# Designing a minibinder against a fungal thioesterase domain

The target is a thioesterase domain-containing protein from the leotiomyceta fungi, and its sequence here may cover just one domain.

Target sequence: MRESIRLISATGPPSNQKVSCVFELTVTPNFSNRMGNMHGGAVALVFDMATTMCQAPVARQNYWEFGGVSRTLTVTYLRPVRMGMTIEIRCEVLQIGARLATIRGEFWDKADGRLLSVCEHNKVSIQFTGKAAL

The binder starts as this 94-residue miniprotein: SRPVYILRITFESEDVEALRAGFAALAAQGGVLREFDAVLAEQGDSPSASDLFAGLRSPSELPDPEESPDFELVFEREVDGVRLELYRSRRPLQ

Here is the predicted structure of the unmutated complex.
């Protein structure tokens, strides 16, 4: 499922720009249901991976050093993602602190510029003790 | 116009191992994902929904579907500490 995702661009620390990424995915039959649409669950899984990858480079000693775990992932389905589409997956870290991070993801149809789906991914940093840093 | 759907996935454990396993457990539960897709089976183009979300820039600007009278819960499952909630808009807002 993940081997088709290609990083197109990224910004992030120590840059003075916001932390963001753009990925590209062409929807193949293995992502798709029998009606020719990307599975709703597959959309959620791709968002989880893309937003996680976008946020990951912020890690420093004592700051998301061991990464994080998902607390919530919320996906809004606006338009179907059809088999054969090429989409841009646009990700941006909206807020991040020592314990919590919020990352936005968006699926855009590359051919016509229409917004297909949106996500909000809330993550919690991992403490050395193996507990979430809530 | 067609309804807007919002899926909320909540990882309900404070244990790091359970949190890490939660999304993987959801992916491994294909039956749950097939039920979810059946509810979404008719997602055709709906231009009204895209304008609602195109301008939002922060999490505080998104509606909380649980608190909103414009959304109703239409699917709910819990698998191994991961809760799935699918909300559907009652009517497109004008």
């Amino acid at each position: 499922m993940r081997e088709s995702i290609r990083l197109i661009s990224a910004t992030g620390p120590p840059s003075n720009q916001k932390v963001s990424c753009v990925f590209e995915l062409t929807v193949t039959p293995n992502f798709s249901n029998r009606m020719g649409n990307m599975h709703g669950g597959a959309v959620a899984l791709v968002f989880d991976m893309a937003t996680t990858m976008c946020q990951a480079p912020v890690a420093r000693q004592n700051y998301w050093e061991f990464g994080g775990v998902s607390r919530t992932l919320t996906v809004t389905y606006l338009r179907p993602v059809r088999m054969g589409m090429t989409i841009e997956i646009r990700c941006e870290v909206l807020q991040i602190g020592a314990r919590l991070a919020t990352i936005r993801g968006e699926f855009w149809d590359k051919a016509d510029g229409r917004l297909l789906s949106v996500c909000e991914h809330n993550k919690v940093s991992i403490q050395f003790t193996g507990k979430a840093a809530l | 116009s067609r309804p807007v759907y919002i899926l909320r996935i909540t990882f309900e454990s404070e244990d790091v191992e359970a949190l890490r396993a939660g999304f993987a457990a959801l992916a491994a539960q294909g039956g749950v994902l097939r039920e979810f897709d059946a509810v979404l089976a008719e997602q055709g183009d709906s231009p009204s929904a895209s304008d609602l979300f195109a301008g939002l820039r922060s999490p505080s600007e998104l509606p909380d579907p649980e608190e909103s009278p414009d959304f109703e819960l239409v699917f709910e499952r819990e698998v191994d500490g991961v809760r799935l909630e699918l909300y559907r808009s009652r009517r497109p807002l004008q």

The site centres on a target strand running from Val69 to Tyr77, beside a helix spanning Gly40 to Asp48 and several loops. The binder's first strand pairs with that strand through backbone hydrogen bonds, while its helices pack nearby. Every structure and outcome here comes from computational prediction of the interface, not from measurement.

Each round changes the incumbent, the best binder so far.

## Round 1

Changing Ile6 to Gly and Phe23 to Val is predicted to be strongly destabilizing for binding. Ile6 sits in the binder's first strand against the target's Thr76, and Phe23 reaches from the first helix to the target's Leu45 and Asp48. The variant has no reliable docked structure. Both changes remove nonpolar surface, and glycine also favors strands poorly, so either could be responsible.

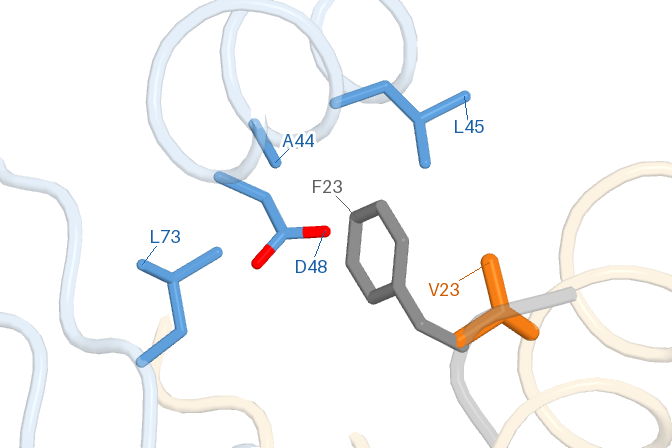
Phe23 to Val near target Leu45 and Asp48, with the old side chain gray, the new one orange and target residues blue. The close-ups each come from a single predicted structure, whose polar contacts are dashed; the text goes by what most predictions agree on, which may be fewer bonds.

## Round 2

When you change Leu7 to Pro and Ser50 to Thr, predicted affinity falls sharply. Leu7 pairs its backbone with the target's Val75 and rests on Tyr77, whereas Ser50, in the binder's third helix, only grazes the target's Arg79. The model cannot place this variant with confidence. Proline lacks the amide hydrogen used in strand pairing, making it the likelier cause, though it is not tested alone.

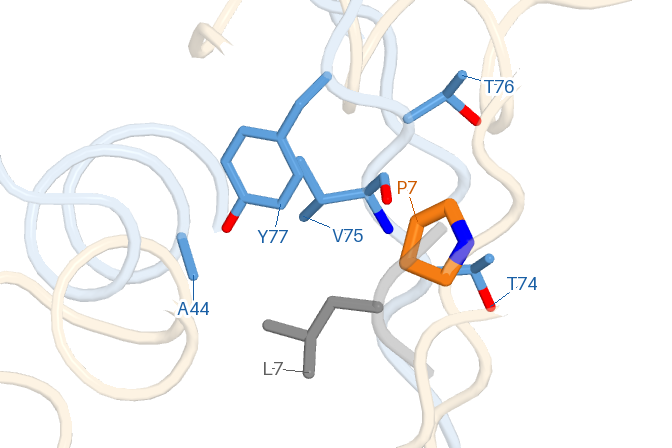
Leu7 to Pro, laid onto the earlier pose, near target Val75 and Tyr77.

## Round 3

With Leu56 changed to Arg, the complex is likely tighter than with the incumbent. The loop leucine has no lasting target contact, while arginine just reaches the target's Arg104 and Glu106. A positive charge near Glu106 may help, but such faint contacts do not establish a mechanism. Arg56 is carried forward.

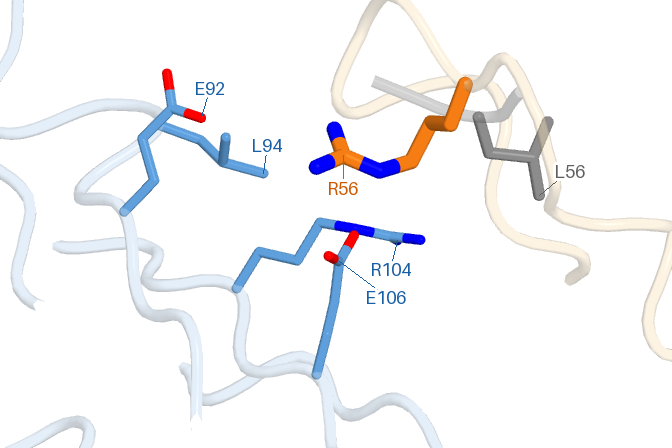
Leu56 to Arg near target Arg104 and Glu106.

## Round 4

Changing Asp37 to Phe and Asp45 to Phe makes the binder less sticky in the prediction. Asp37, in the second helix, hydrogen-bonds to the target's His39 and the backbone of Gly40. Asp45, in a binder loop, brushes the target's Pro80 and Arg82. Neither phenylalanine holds a contact, and the binder docks differently, perhaps because the rings cannot replace those polar interactions.

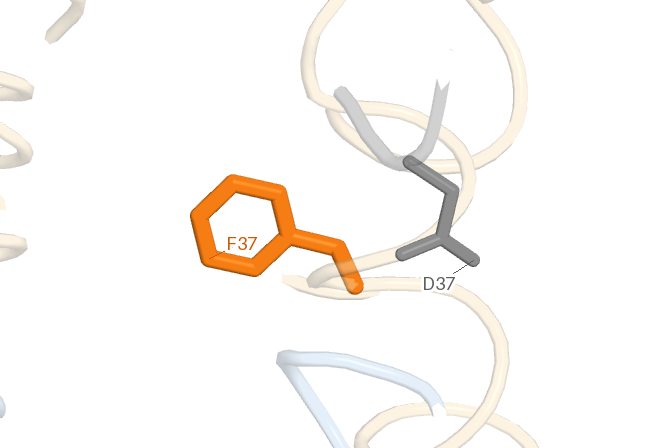
Asp37 to Phe, with the old binder laid onto the new pose and no target residue close enough to draw.

## Round 5

If Phe11 is changed to Ala and Phe23 to His, binding is expected to stay about flat. Ala11 keeps the strand's backbone bond to the target's Arg71 but gives up packing on Ser70 and Arg71. His23 only skims the target's Asp48 and Ser70, where phenylalanine leaned on Asp48. Neither phenylalanine seems essential, although opposing effects could cancel. The incumbent stays.

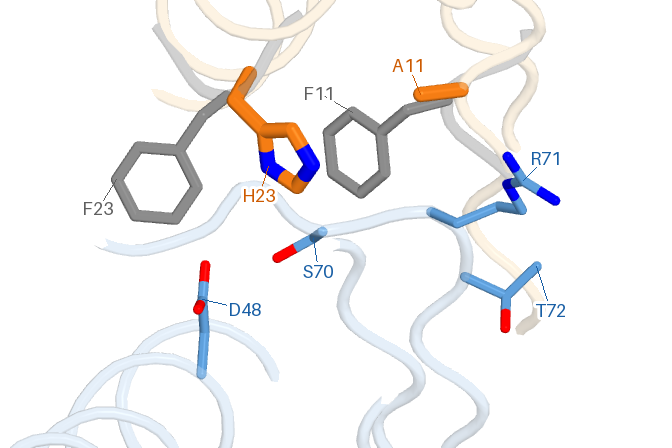
Phe11 to Ala and Phe23 to His near target Asp48, Ser70 and Arg71.

## Round 6

The pairing of Tyr5 to Leu with Ile6 to Tyr is computed to destabilize binding severely. Leu5 preserves both the backbone bond and the packing with the target's Tyr77. Tyr6 lies against the target's Thr74 instead of Thr76, and the binder's Arg8 and Phe23 gain packing. These contacts do not explain so large a loss.

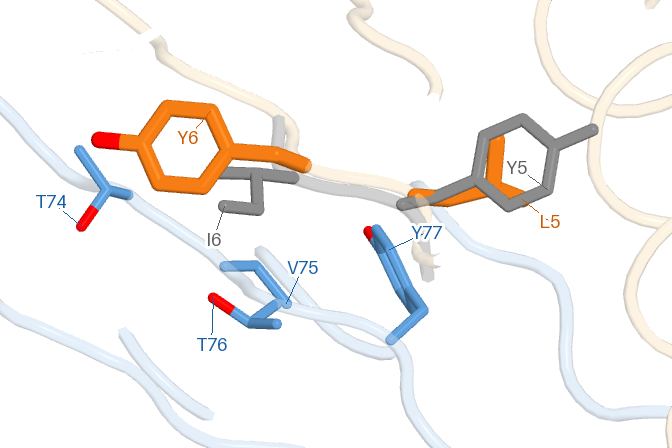
Tyr5 to Leu and Ile6 to Tyr beside target Thr74 through Tyr77.

## Round 7

Put Arg20 to Leu and Asp37 to His into the binder, and modelled affinity drops steeply. The first helix loses Arg20's light touch on the target's Val69 and Ile126. His37 still packs on the target's His39, but the hydrogen bonds to that residue and Gly40 disappear. Aspartate's negative charge may suit the start of the target helix, where backbone amides point outward, though Leu20 could also contribute.

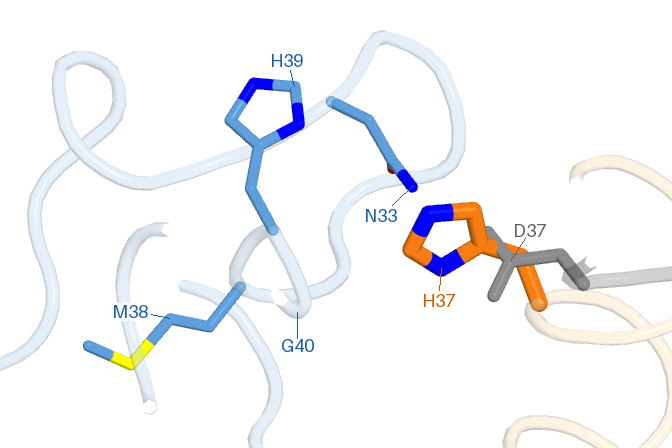
Asp37 to His, with the old binder laid onto the new pose, near target His39 and Gly40.

## Round 8

The complex bearing Leu33 to His and Leu40 to Ile is likely looser than the incumbent's. Position 33, in the binder's second helix, grazes the target's Gly41 before and after, and loop position 40 still rests on the target's Tyr77. With the contacts unchanged, the cause is unclear.

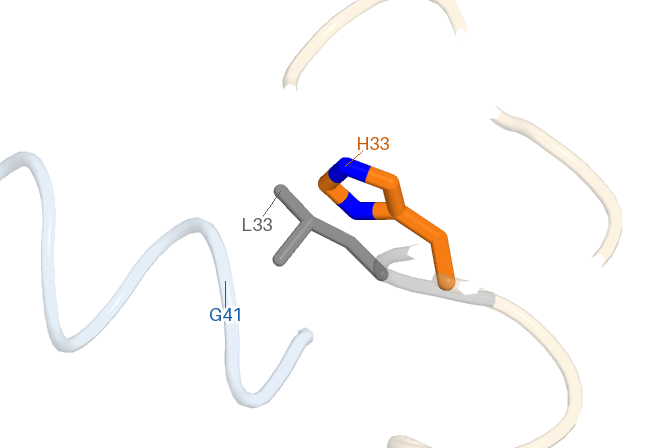
Leu33 to His near target Gly41.

## Round 9

Changing Phe11 to Lys and Leu40 to Phe leaves the modelled binder no more or less sticky. Lys11 forms a salt bridge with the target's Asp48 and a hydrogen bond to Ser70, but loses the contacts with Arg71. Phe40 packs on the target's Tyr77, as leucine did. An appealing charge pair need not pay off overall, possibly because charged groups must shed water to meet. Neither change is kept.

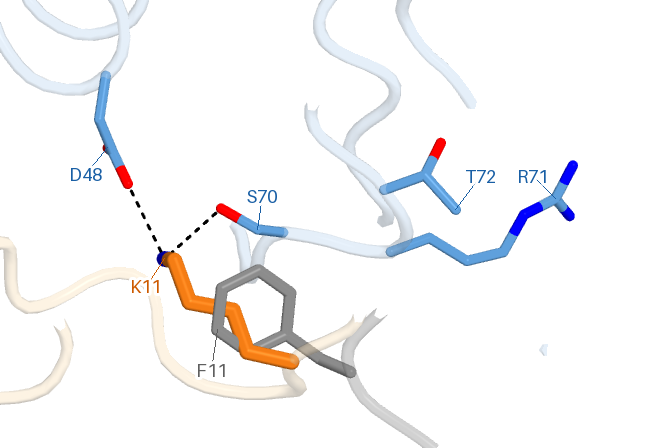
Phe11 to Lys near target Asp48, Ser70 and Arg71.

## Round 10

If Leu7 becomes Ile, predicted binding goes down. Isoleucine keeps the backbone bond to the target's Val75 and the packing on Tyr77, but the binder's Val4 loses its contact with the target's Leu78. The two side chains are the same size, so branching closer to the backbone may subtly shift the strand.

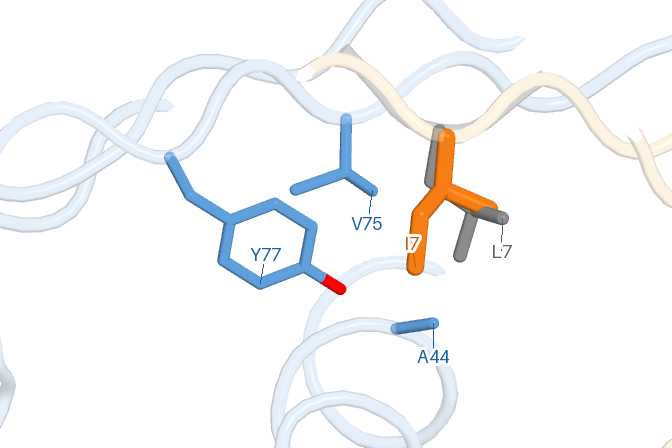
Leu7 to Ile near target Ala44, Val75 and Tyr77.

## Round 11

Tyr5 to Lys is predicted to be heavily destabilizing for binding. Tyrosine packs on the target's Tyr77 and pairs with its backbone, whereas the lysine variant yields no trustworthy pose. A flexible, charged side chain probably replaces the ring poorly. Leucine also appeared in a losing variant here, so nonpolar character alone may not suffice.

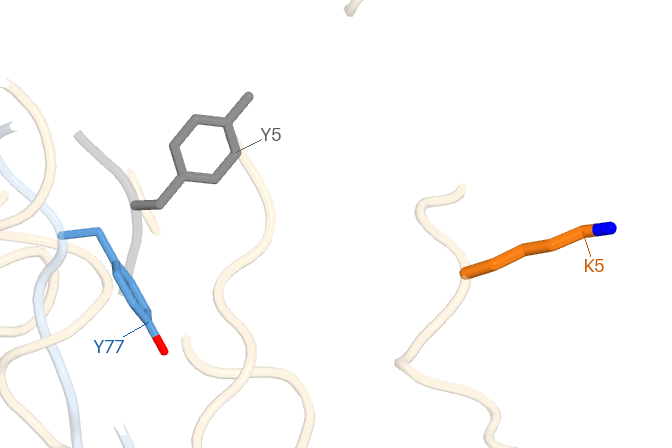
Tyr5 to Lys, laid onto the earlier pose, near target Tyr77.

## Round 12

When you change Leu19 to Tyr and Ser48 to Glu, predicted affinity rises. Tyr19, in the first helix, packs on the target's Val69 as leucine did, and position 48, in the third helix, has no stable target contact either way. The gains appear elsewhere: the binder's Ser46 pairs with the target's Leu78 backbone, Ser50 meets Arg79, and Phe23 meets Leu45. The binder may be seated better, though neither change can be credited alone. Both are carried forward.

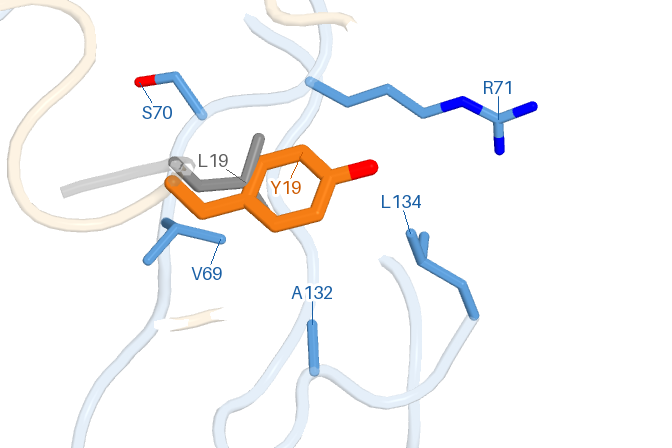
Leu19 to Tyr near target Val69 and Ser70.

## Round 13

With Phe23 changed to His and Ala41 to Leu, the complex is likely tighter than with the incumbent. His23 trades packing on the target's Leu45 and Asp48 for a hydrogen bond to Asp48. Loop residue Ala41 hardly reached the target's Asn33 and Asn37, but Leu41 makes backbone hydrogen bonds with both and packs on Arg34. The binder's Glu14 and Val16 also gain backbone bonds to the target's Ala132 and Gly130.

His23 brought no net gain in round 5, but its partner change and background differed, so the credit remains shared. Both changes join the incumbent.

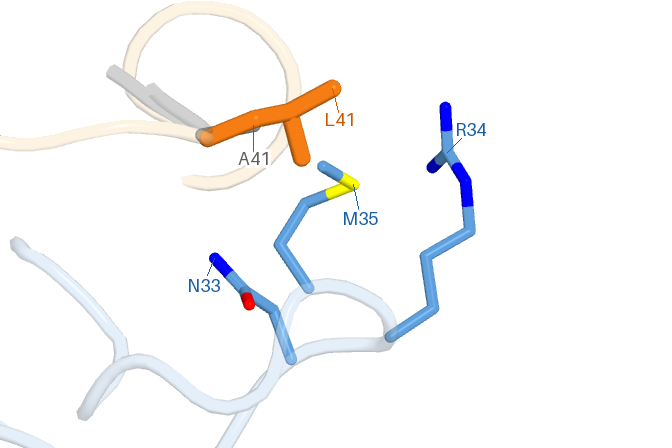
Ala41 to Leu near target Asn33, Arg34 and Met35.

## Round 14

Changing Leu41 to Phe and Ala49 to Ser renders the binder less sticky in the model. Phe41 packs on the target's Met35 and Asn37 but loses leucine's backbone bonds. Ser49, in the third helix, turns a faint contact with the target's Leu78 into packing and a hydrogen bond. Meanwhile, the binder's Asp37 and Gln43 lose bonds to the target backbone, suggesting that the larger ring may displace the loop.

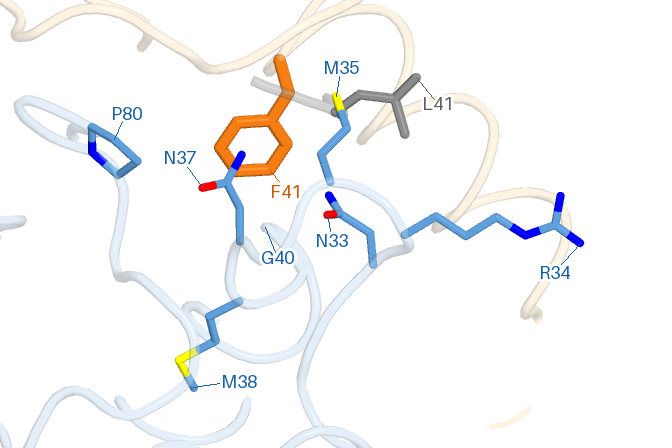
Leu41 to Phe near target Asn33, Arg34, Met35 and Asn37.

## Round 15

If Gly44 is changed to Ile and Ser46 to Tyr, binding is expected to go down dramatically. These small loop residues pair with the backbone of the target's Arg79 and Leu78, respectively, and the variant has no dependable pose. Bulky replacements may crowd this close approach or prevent a bend that glycine allows.

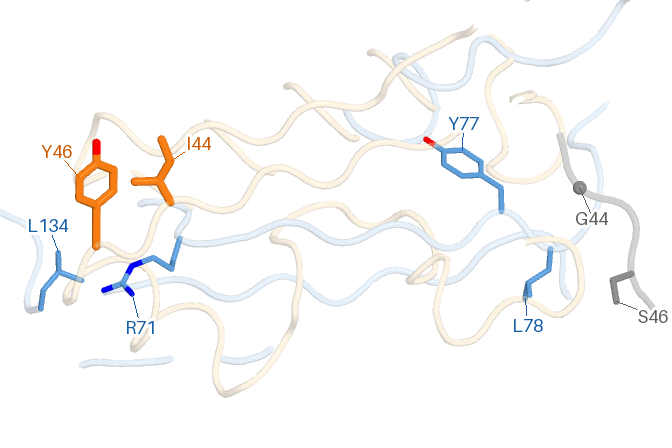
Gly44 to Ile and Ser46 to Tyr, laid onto the earlier pose, near target Tyr77 and Leu78.

## Round 16

Phe11 to Tyr is destabilizing for binding in the prediction. Tyrosine retains the contacts with the target's Ser70 and Arg71 and adds packing on the latter. Farther away, the binder's Asp37, Leu41 and Gln43 each lose a hydrogen bond. Since alanine and lysine were tolerated in earlier pairs, the problem is probably not polarity itself; the longer ring side chain may nudge the whole binder.

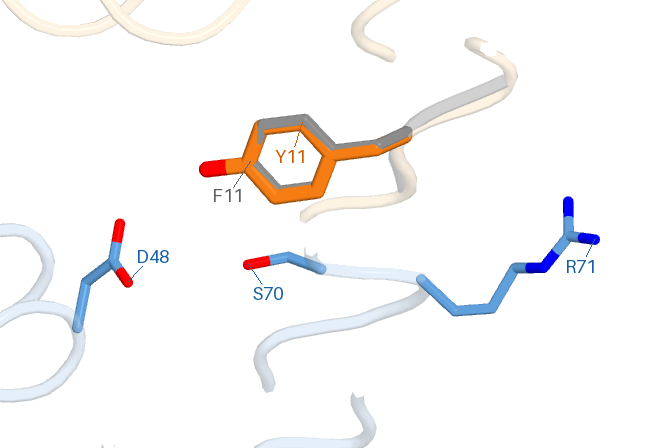
Phe11 to Tyr near target Asp48, Ser70 and Arg71.

## Round 17

When you change Leu7 to Phe, computed affinity plunges. Leucine pairs with the target's Val75 backbone, but with phenylalanine no convincing pose emerges. Taken with the proline and isoleucine variants, this suggests that the position demands both an intact backbone and leucine's particular shape.

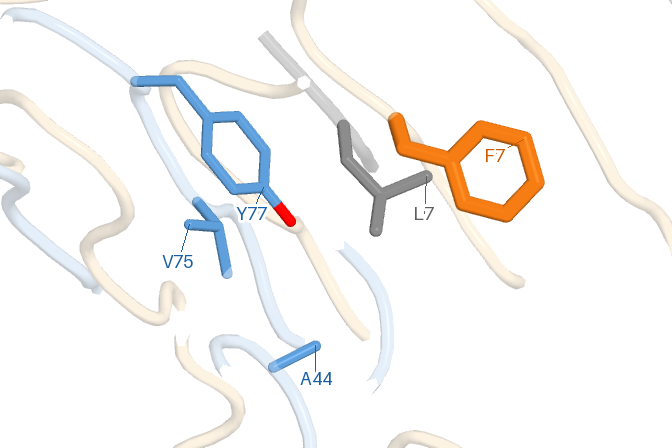
Leu7 to Phe, laid onto the earlier pose, near target Ala44, Val75 and Tyr77.

## Round 18

The complex bearing Glu14 to Arg and Ser58 to Asp is likely looser than the incumbent's. Both are loop positions. Arg14 keeps the backbone bond to the target's Ala132 and gains contact with Leu134, but brings positive charge close to the target's Arg71. Asp58 loses serine's slight touch on the target's Leu94. Repulsion may contribute, as may weakened contacts at the binder's Leu41 and Gln43.

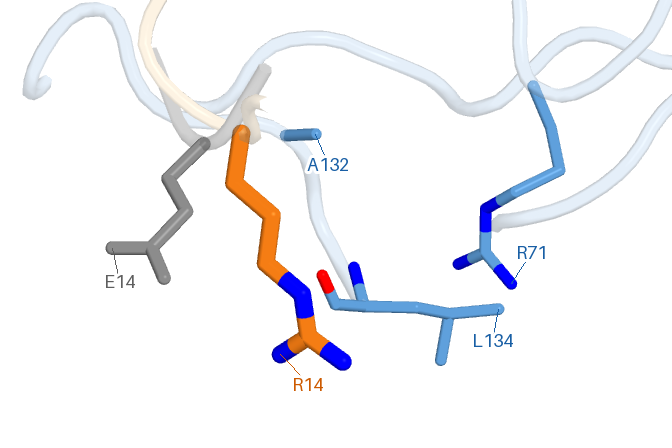
Glu14 to Arg near target Arg71, Ala132 and Leu134.

## Round 19

Changing Asp37 to Asn and Arg57 to Lys makes the binder far less sticky in the prediction. Asn37 still packs on the target's His39 and bonds to the Gly41 backbone, even adding a bond to Gly40. Loop residue Lys57 grazes the target's Arg104 but no longer Leu94, and the binder's Leu33 and Leu41 lose contacts. Every variant that removes Asp37's charge fares worse, which hints that it matters, although each carries a second change.

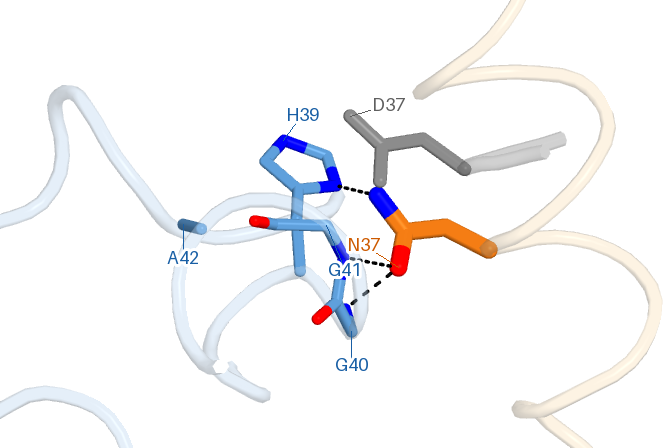
Asp37 to Asn near target His39, Gly40 and Gly41.

## What this target wants

The best design comes from round 13 and combines Leu19 to Tyr, Phe23 to His, Ala41 to Leu, Ser48 to Glu and Leu56 to Arg. It is predicted to bind far better than the start, with a confidently modelled interface.

Final sequence: SRPVYILRITFESEDVEAYRAGHAALAAQGGVLREFDAVLLEQGDSPEASDLFAGRRSPSELPDPEESPDFELVFEREVDGVRLELYRSRRPLQ

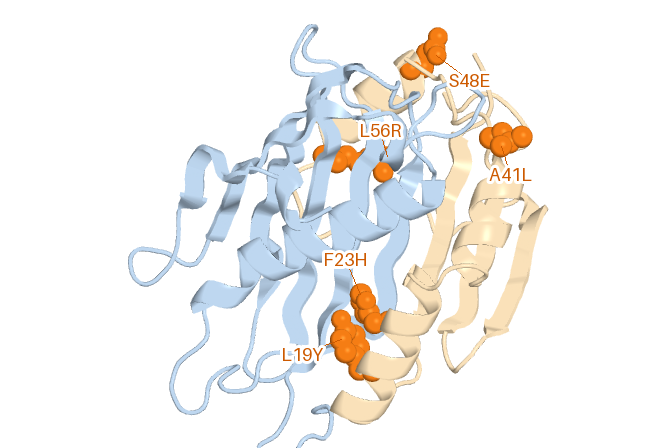
The final complex, with the target pale blue, the binder pale orange and the side chains that differ from the start as orange spheres.

The predictions favor a binder strand paired along the target's Arg71 to Tyr77. Single changes support Tyr5 over lysine, Leu7 over isoleucine or phenylalanine, and Phe11 over tyrosine, although position 11 seems to tolerate other chemistry. Ile6 is worth retaining against the target's Thr76. Arg56, near the target's Arg104 and Glu106, is the only gain isolated to one change.

Paired changes give less certain guidance. They favor Tyr19 on the target's Val69, alongside an outlying Glu48 on the binder; His23 as a hydrogen-bond partner for the target's Asp48; and an acidic Asp37 beside the target's His39 and Gly41. The binder's following loop does best with Leu41 by the target's Asn33 and Arg34, and with small Gly44 and Ser46 against the target's Arg79 and Leu78.

The predictions discourage proline or glycine in the pairing strand, extra bulk in that loop, and arginine at binder position 14 near the target's Arg71. Above all, they favor preserving the backbone hydrogen bonds across the site, since a new local contact often comes with losses elsewhere.